Scientist: The target is RNA 2',3'-cyclic phosphodiesterase from Rhodothermus, with this sequence: MLRLFVALDLPEDHRRRLYALRDPSWKARWATPDQFHLTLRFLGPVEEDLLPELTRTLAEIEAPAFELAPRGLMVLPSLTRPRVLAAAVDPVPELHALQAEIERRVVDLGFTPEDRPFRPHITLARLKQVPTAAVRSFLQRHRDFALTPFPVRAFHLYESHLHPDGARYEILHRFPLQP

The starting minibinder is: SLTFTEKAIMTLMEHYPAVFKEDLKAGDLTIEQVKQKHQELFDRYSGQVSEKVKQMIEDLFARNIADLKKIAAQ

In silico complex, binder last:
Amino acid sequence: MLRLFVALDLPEDHRRRLYALRDPSWKARWATPDQFHLTLRFLGPVEEDLLPELTRTLAEIEAPAFELAPRGLMVLPSLTRPRVLAAAVDPVPELHALQAEIERRVVDLGFTPEDRPFRPHITLARLKQVPTAAVRSFLQRHRDFALTPFPVRAFHLYESHLHPDGARYEILHRFPLQP
Amino acid sequence: SLTFTEKAIMTLMEHYPAVFKEDLKAGDLTIEQVKQKHQELFDRYSGQVSEKVKQMIEDLFARNIADLKKIAAQ
């Protein structure tokens, strides 16, 4: 079984700037620069025998390249239950179209349909025991957070490997978008 | 038929209000704030779609907001 997900990569400069947001005084698992990504579809445990067909159907996607701009911070699922701190991105129609096509294709392969709406985000930290007031204050301090737009020219199939110091991600396949 | 751009904008606008469901339940957003977020997004992209598609988006939002109002009242 492979733990797989489909995601967008981020430029090194953006990863560095996202990492600079960390507050080491929090009881949280902060993502490292190597861990930043924007998930399009979590696939979970996948039999190795399915990997060729999964890769093939994703490679058939013809979708345009687009730009993304991280803007604003958020918490999931909500501020009253803050479990994940994340950066938001400006809504982009092409991003949502790409995600919908990936969803359709993986469901056609037999994956369980997602029942939550696609809410694009870049996970910054998984919160453990951070007071809601501290999270609220952090969001207010960074209310104007934004990074420059960057080009998205491909999406990737990732494998997740668990290690004692956190997850490590390996790109199994790169799928170019159309210029 | 719809262009790729119109389909992409429809996809974004169809699901956008639903992402605020948990924020509404928690009282972190109001219905009026969700309407404002929708209007800002619609204004950004409405120039790229036909009048027919604009009406389709508005009709879809009206249905979605009715459902969200029920959630916010809980």

Colleague: Nothing here is measured; every structure and every change in binding is a computed prediction.

Scientist: The first trial gives the binder phenylalanine in place of Leu12, arginine in place of Glu22 and serine in place of Tyr45. Does that strengthen or weaken the complex?

Colleague: It greatly weakens the predicted complex, so the starting design remains the parent, the best so far. There, Leu12 rests against the target's Pro91, Pro93 and His96, and Glu22 against its Pro77, while Tyr45 touches its Pro93 and hydrogen-bonds to its Pro91 backbone. The variant cannot be placed reliably on the target, and the loss cannot be assigned to any single edit.

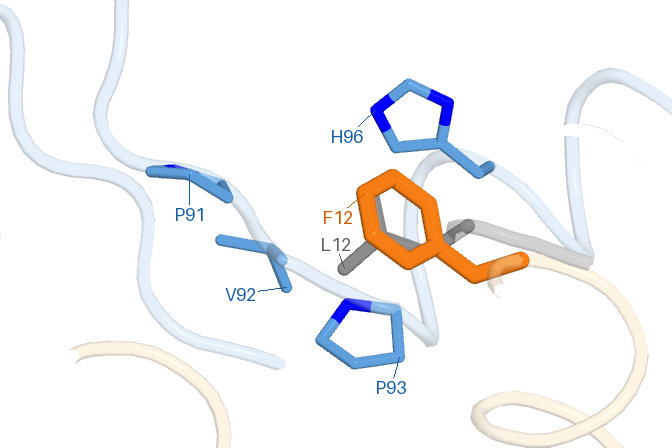
Phenylalanine in place of binder Leu12, with the old side chain gray, the new one orange, and target Pro91, Val92, Pro93 and His96 blue. Each close-up shows one of several predicted models, with close polar atoms joined by dashes; only those that persist from model to model count as bonds in the text.

Scientist: Is it true that tryptophan in place of Leu41, in the binder's second helix, would leave binding unaffected?

Colleague: No, predicted binding drops sharply, and Leu41 stays. Either side chain contacts target Pro91, but binder Ala26 loses touch with target Thr80. The bulky indole may fit poorly in leucine's space and shift the binder.

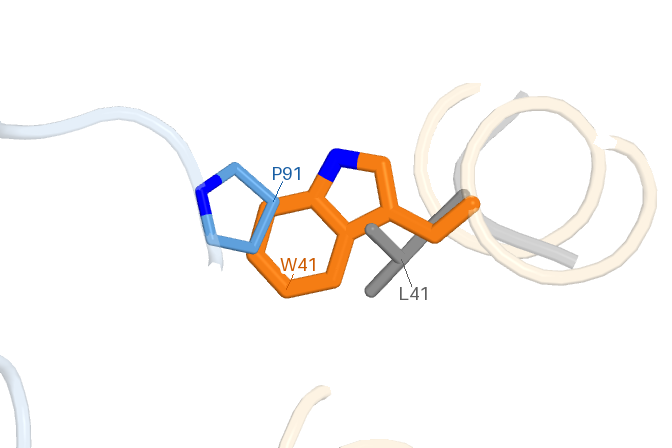
Tryptophan in place of binder Leu41, with target Pro91.

Scientist: Is the variant with glutamate in place of Tyr16, in the binder's first helix, better, worse or the same as the parent?

Colleague: Better, by prediction, and it becomes the parent. The tyrosine only grazes target Pro91, whereas glutamate lies against target His96, a plausible polar partner for a carboxylate. Binder Leu12 also reaches target Val92, and binder Glu22 gains contact with the target's Pro117 and a salt bridge to its Arg119. These gains seem to outweigh the losses, which include a backbone hydrogen bond from binder Val19 to target Arg119.

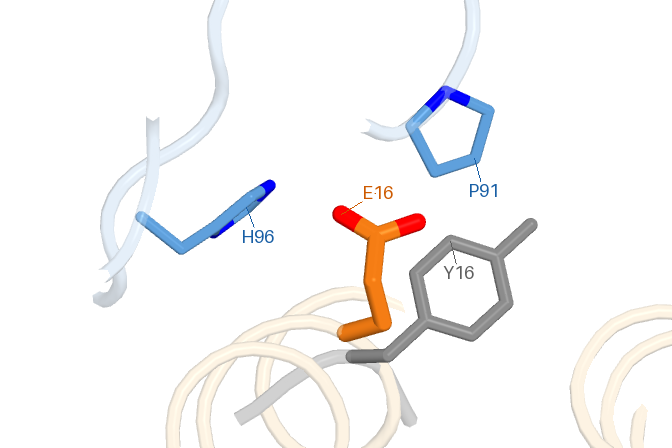
Glutamate in place of binder Tyr16, with target Pro91 and His96.

Scientist: Does glutamine in place of Glu22, further along that helix, strengthen or weaken the complex?

Colleague: It is predicted to weaken it greatly, so Glu22 is kept. Glutamine is about the same size and still meets target Pro117, but a neutral amide cannot form the salt bridge with target Arg119. The binder also loses Leu12's contact with target Val92, along with His15's hydrogen bond and Glu16's contact with target His96. I infer that the negative charge helps seat the whole helix.

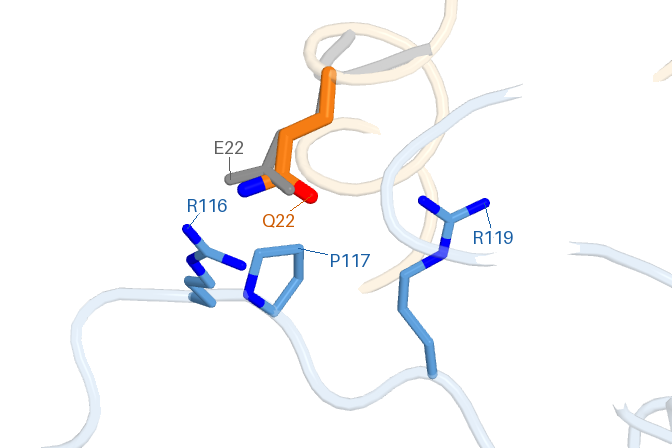
Glutamine in place of binder Glu22, with target Arg116, Pro117 and Arg119.

Scientist: Would leucine in place of Tyr45, in the binder's second helix, leave binding unaffected?

Colleague: No, binding is expected to drop, and the parent stands. Leucine keeps the contact with target Pro93 but lacks tyrosine's hydrogen bond to the backbone of target Pro91. Contacts made by the binder's Leu12, Glu16 and Glu22 also disappear. The cost could come from losing the hydroxyl or the ring, since this edit removes both.

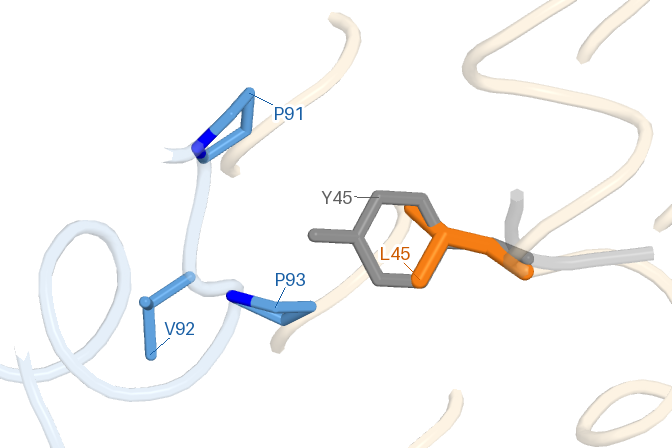
Leucine in place of binder Tyr45, with target Pro91, Val92 and Pro93.

Scientist: With aspartate in place of Glu16, is the binder better, worse or the same?

Colleague: Far worse in the prediction, so glutamate remains. Aspartate has the same charge but is one methylene shorter, and it meets target Pro117 instead of His96. Binder Glu22 meanwhile loses both its contact with target Pro117 and its salt bridge to target Arg119. Charge alone appears insufficient at position 16; the side chain probably needs the reach to meet the histidine.

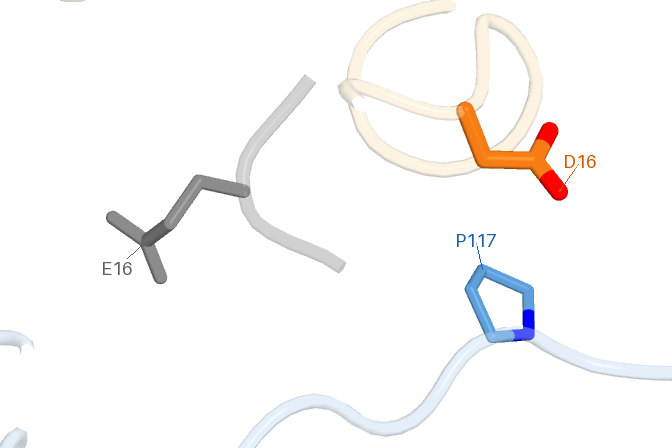
Aspartate in place of binder Glu16, with target Pro117 and the old binder laid onto the new pose.

Scientist: Does tyrosine in place of Phe4, near the start of the binder's first helix, strengthen or weaken the complex?

Colleague: It strengthens the modelled complex and is carried forward. Both rings lie against target Pro64, so the local contacts do not explain the gain. Farther away, binder Glu22 adds a salt bridge to target Arg116, and binder Arg44 is no longer close to the like-charged target Arg71. A small repositioning may improve how the charges meet.

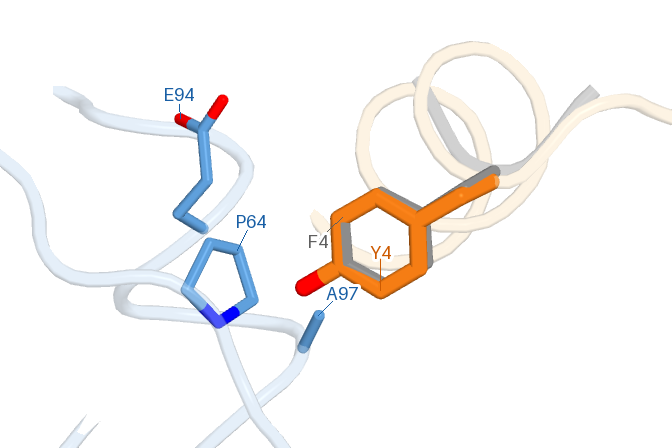
Tyrosine in place of binder Phe4, with target Pro64, Glu94 and Ala97.

Scientist: Suppose the binder takes phenylalanine in place of Leu24, tryptophan in place of Phe42 and phenylalanine in place of Tyr45. Is binding unaffected?

Colleague: No, predicted binding rises, and all three edits pass into the parent. Phe45 gives up the hydrogen bond but sits against the target's Pro91 and Pro93, and aromatic faces generally pair well with proline rings. Binder Tyr4 also picks up target Glu94. Positions 24 and 42, in the first and second helices, have no consistent target contact before or after, so any effect they have may come through the binder's own fold. No edit earns the credit alone, but that hydrogen bond appears dispensable in this combination.

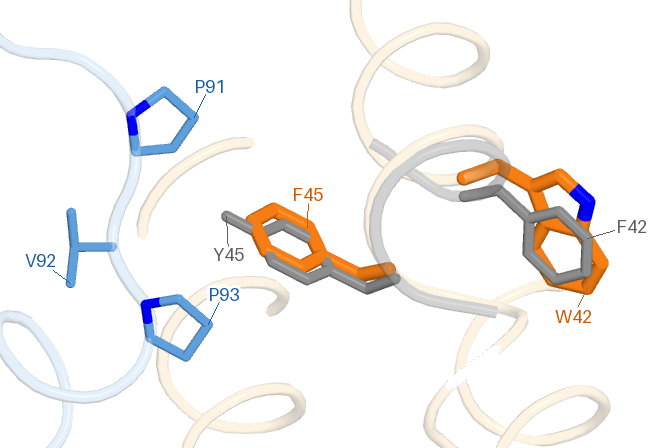
Phenylalanine in place of binder Tyr45 and tryptophan in place of binder Phe42, with target Pro91, Val92 and Pro93.

Scientist: Is the complex stronger or weaker with proline in place of Ile9, in the binder's first helix?

Colleague: Much weaker, as computed, so Ile9 is retained. Proline still touches target Pro93, but binder Tyr4 trades target Glu94 for Ala97, and binder His15 loses target Phe118. Proline has no backbone amide hydrogen to donate within a helix, so it probably distorts the segment carrying most of the interface.

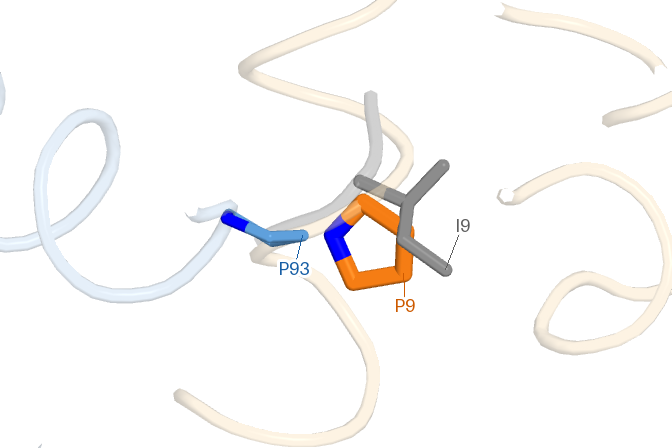
Proline in place of binder Ile9, with target Pro93.

Scientist: Is it true that aspartate in place of His15, in the same helix, would make no difference?

Colleague: No, predicted binding falls, and the histidine stays. Both residues touch and hydrogen-bond to target His96, but only histidine also lies against target Phe118. Binder Tyr4 loses target Glu94 as well. This suggests that the imidazole ring supplies useful packing beyond its hydrogen bond.

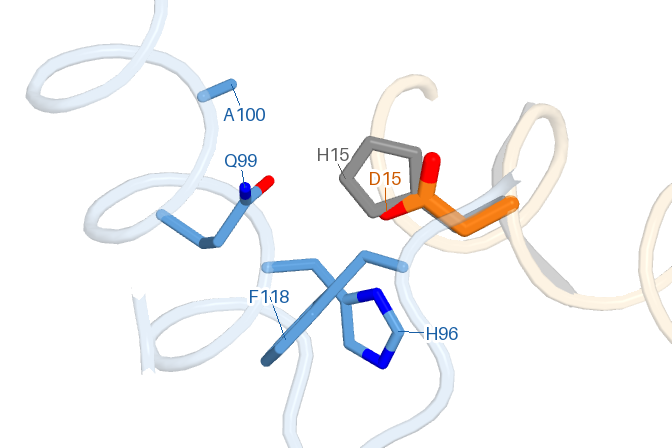
Aspartate in place of binder His15, with target His96, Gln99, Ala100 and Phe118.

Scientist: Is asparagine in place of Ala26, at the end of that helix, better, worse or the same as the parent?

Colleague: About the same for predicted binding, and the edit is not kept. Alanine just brushes target Ser78, while asparagine settles against it and hydrogen-bonds to the backbone of target Pro77. At this edge of the interface, the new bond may merely replace bonds to water.

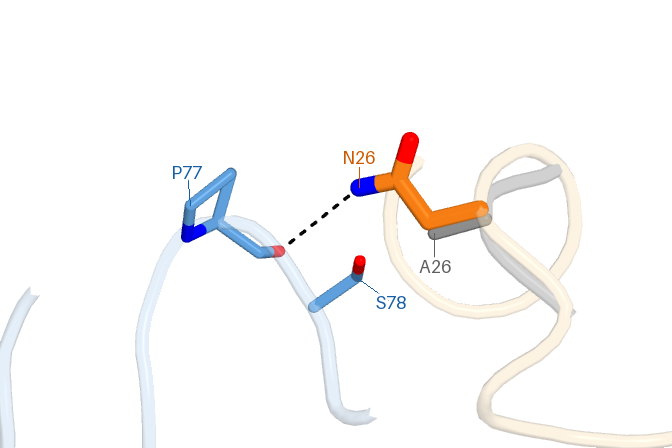
Asparagine in place of binder Ala26, with target Pro77 and Ser78.

Scientist: Now the binder has threonine in place of Ala8, threonine in place of Asp23 and methionine in place of Asp28. Do they strengthen or weaken the complex?

Colleague: They weaken it severely in the prediction, and none is adopted. In the parent, Ala8 sits against target Pro93 and Asp23 forms a salt bridge with target Arg119. Asp28, in the loop after the first helix, contacts the target's Ser78 and Leu79 and hydrogen-bonds to the Leu79 backbone. No dependable bound arrangement emerges for the variant. Crowding at position 8 or the loss of either carboxylate could contribute, but this trial cannot separate them.

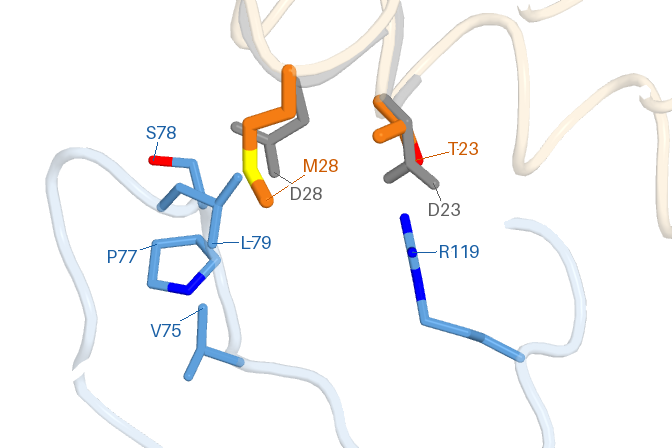
Methionine in place of binder Asp28 and threonine in place of binder Asp23, laid onto the earlier design's pose, with target Val75, Pro77, Ser78, Leu79 and Arg119.

Scientist: Would isoleucine in place of Thr11, in the binder's first helix, leave binding unaffected?

Colleague: Yes, predicted binding is essentially unchanged, and Thr11 remains. Isoleucine preserves threonine's contacts with the target's His96 and Ala97 and extends to its Ala100. Both side chains branch at the beta carbon, so that shape may suffice here, with little to gain from extra nonpolar surface.

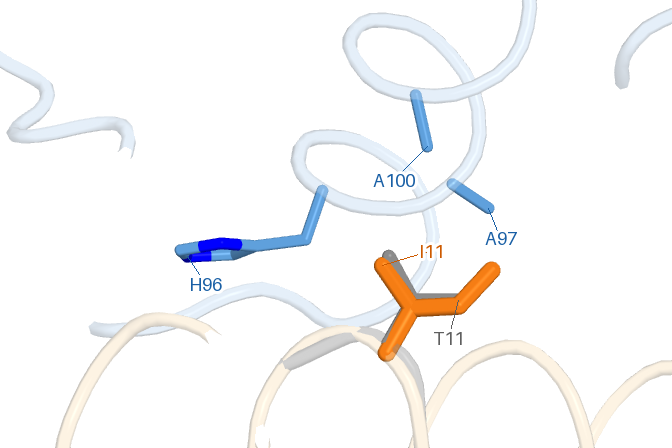
Isoleucine in place of binder Thr11, with target His96, Ala97 and Ala100.

Scientist: How does the binder compare with its parent given leucine in place of Ala18, phenylalanine in place of Arg44 and isoleucine in place of Phe45?

Colleague: It is predicted to be far worse, so the parent is unchanged. Position 18 still meets target Pro117, and position 44 still meets target Pro91. Ile45, however, loses that Pro91 and only skims target Pro93. Other losses include binder Glu22's salt bridge to target Arg116. The edits are not separated, but together with the earlier leucine result, this suggests that position 45 benefits from an aromatic ring.

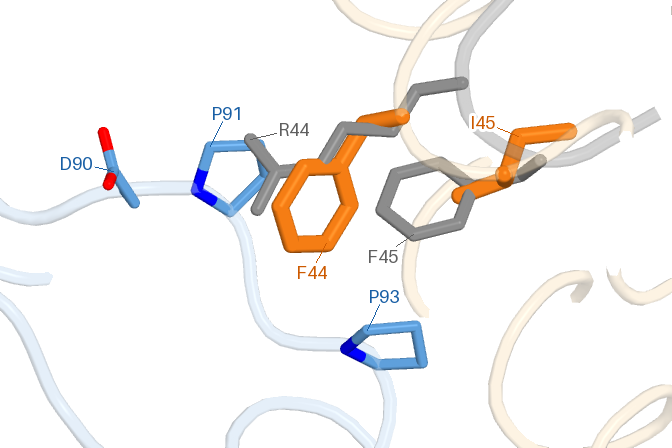
Phenylalanine in place of binder Arg44 and isoleucine in place of binder Phe45, with target Asp90, Pro91 and Pro93.

Scientist: Does alanine in place of Val19, in the binder's first helix, strengthen or weaken the complex?

Colleague: Neither, by prediction, and valine is kept. Alanine still touches the target's Arg119 but no longer its Pro117, and binder Glu22 loses its salt bridge to that arginine. This may be tolerable because Glu22 still pairs with target Arg116, and binder Asp23 with target Arg119.

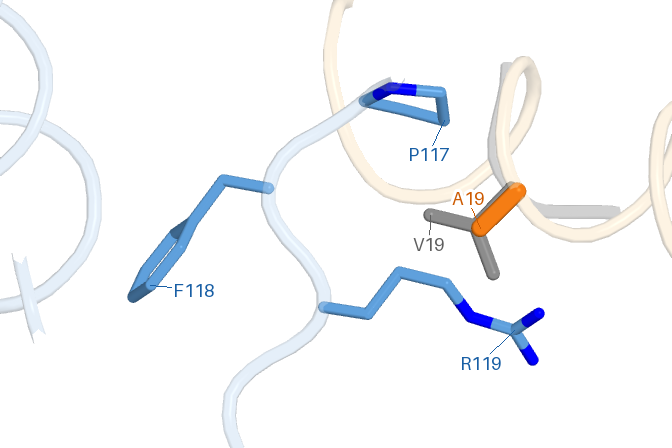
Alanine in place of binder Val19, with target Pro117, Phe118 and Arg119.

Scientist: Which design is best overall?

Colleague: The one carrying Tyr4, Glu16, Phe24, Trp42 and Phe45. It is predicted to bind far better than the starting design, with a confidently modelled interface. Its sequence is: SLTYTEKAIMTLMEHEPAVFKEDFKAGDLTIEQVKQKHQELWDRFSGQVSEKVKQMIEDLFARNIADLKKIAAQ

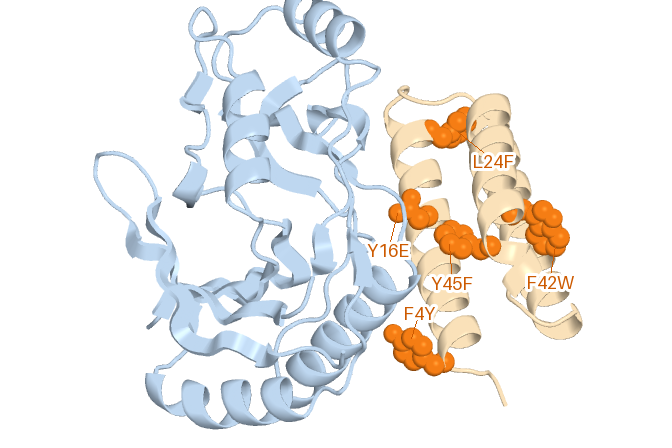
The whole final complex, with the target pale blue, the binder pale orange and the side chains that differ from the start as orange spheres.

Scientist: What does this target want from a binder?

Colleague: The predictions favor nonpolar cover over the target's Pro91 to Pro93 stretch, supplied by the binder's Ala8, Ile9, Leu12, Leu41 and an aromatic ring at position 45. They prefer tyrosine to phenylalanine at binder position 4, beside target Pro64. Around target His96, they favor binder His15, which also reaches target Phe118, and glutamate at position 16. They also favor acidic residues facing the target's Arg116 and Arg119, most clearly binder Glu22. Binder Asp23 and Asp28, the latter at the target's Leu79 backbone, look useful too, though they are only changed in combination.

The predictions argue against proline within the binder's first helix, tryptophan at 41, aspartate at 15 or 16, an aliphatic side chain at 45 and loss of the charge at 22. Positions 11, 19 and 26 tolerate the edits tried, and added contacts at 11 and 26 bring no predicted gain.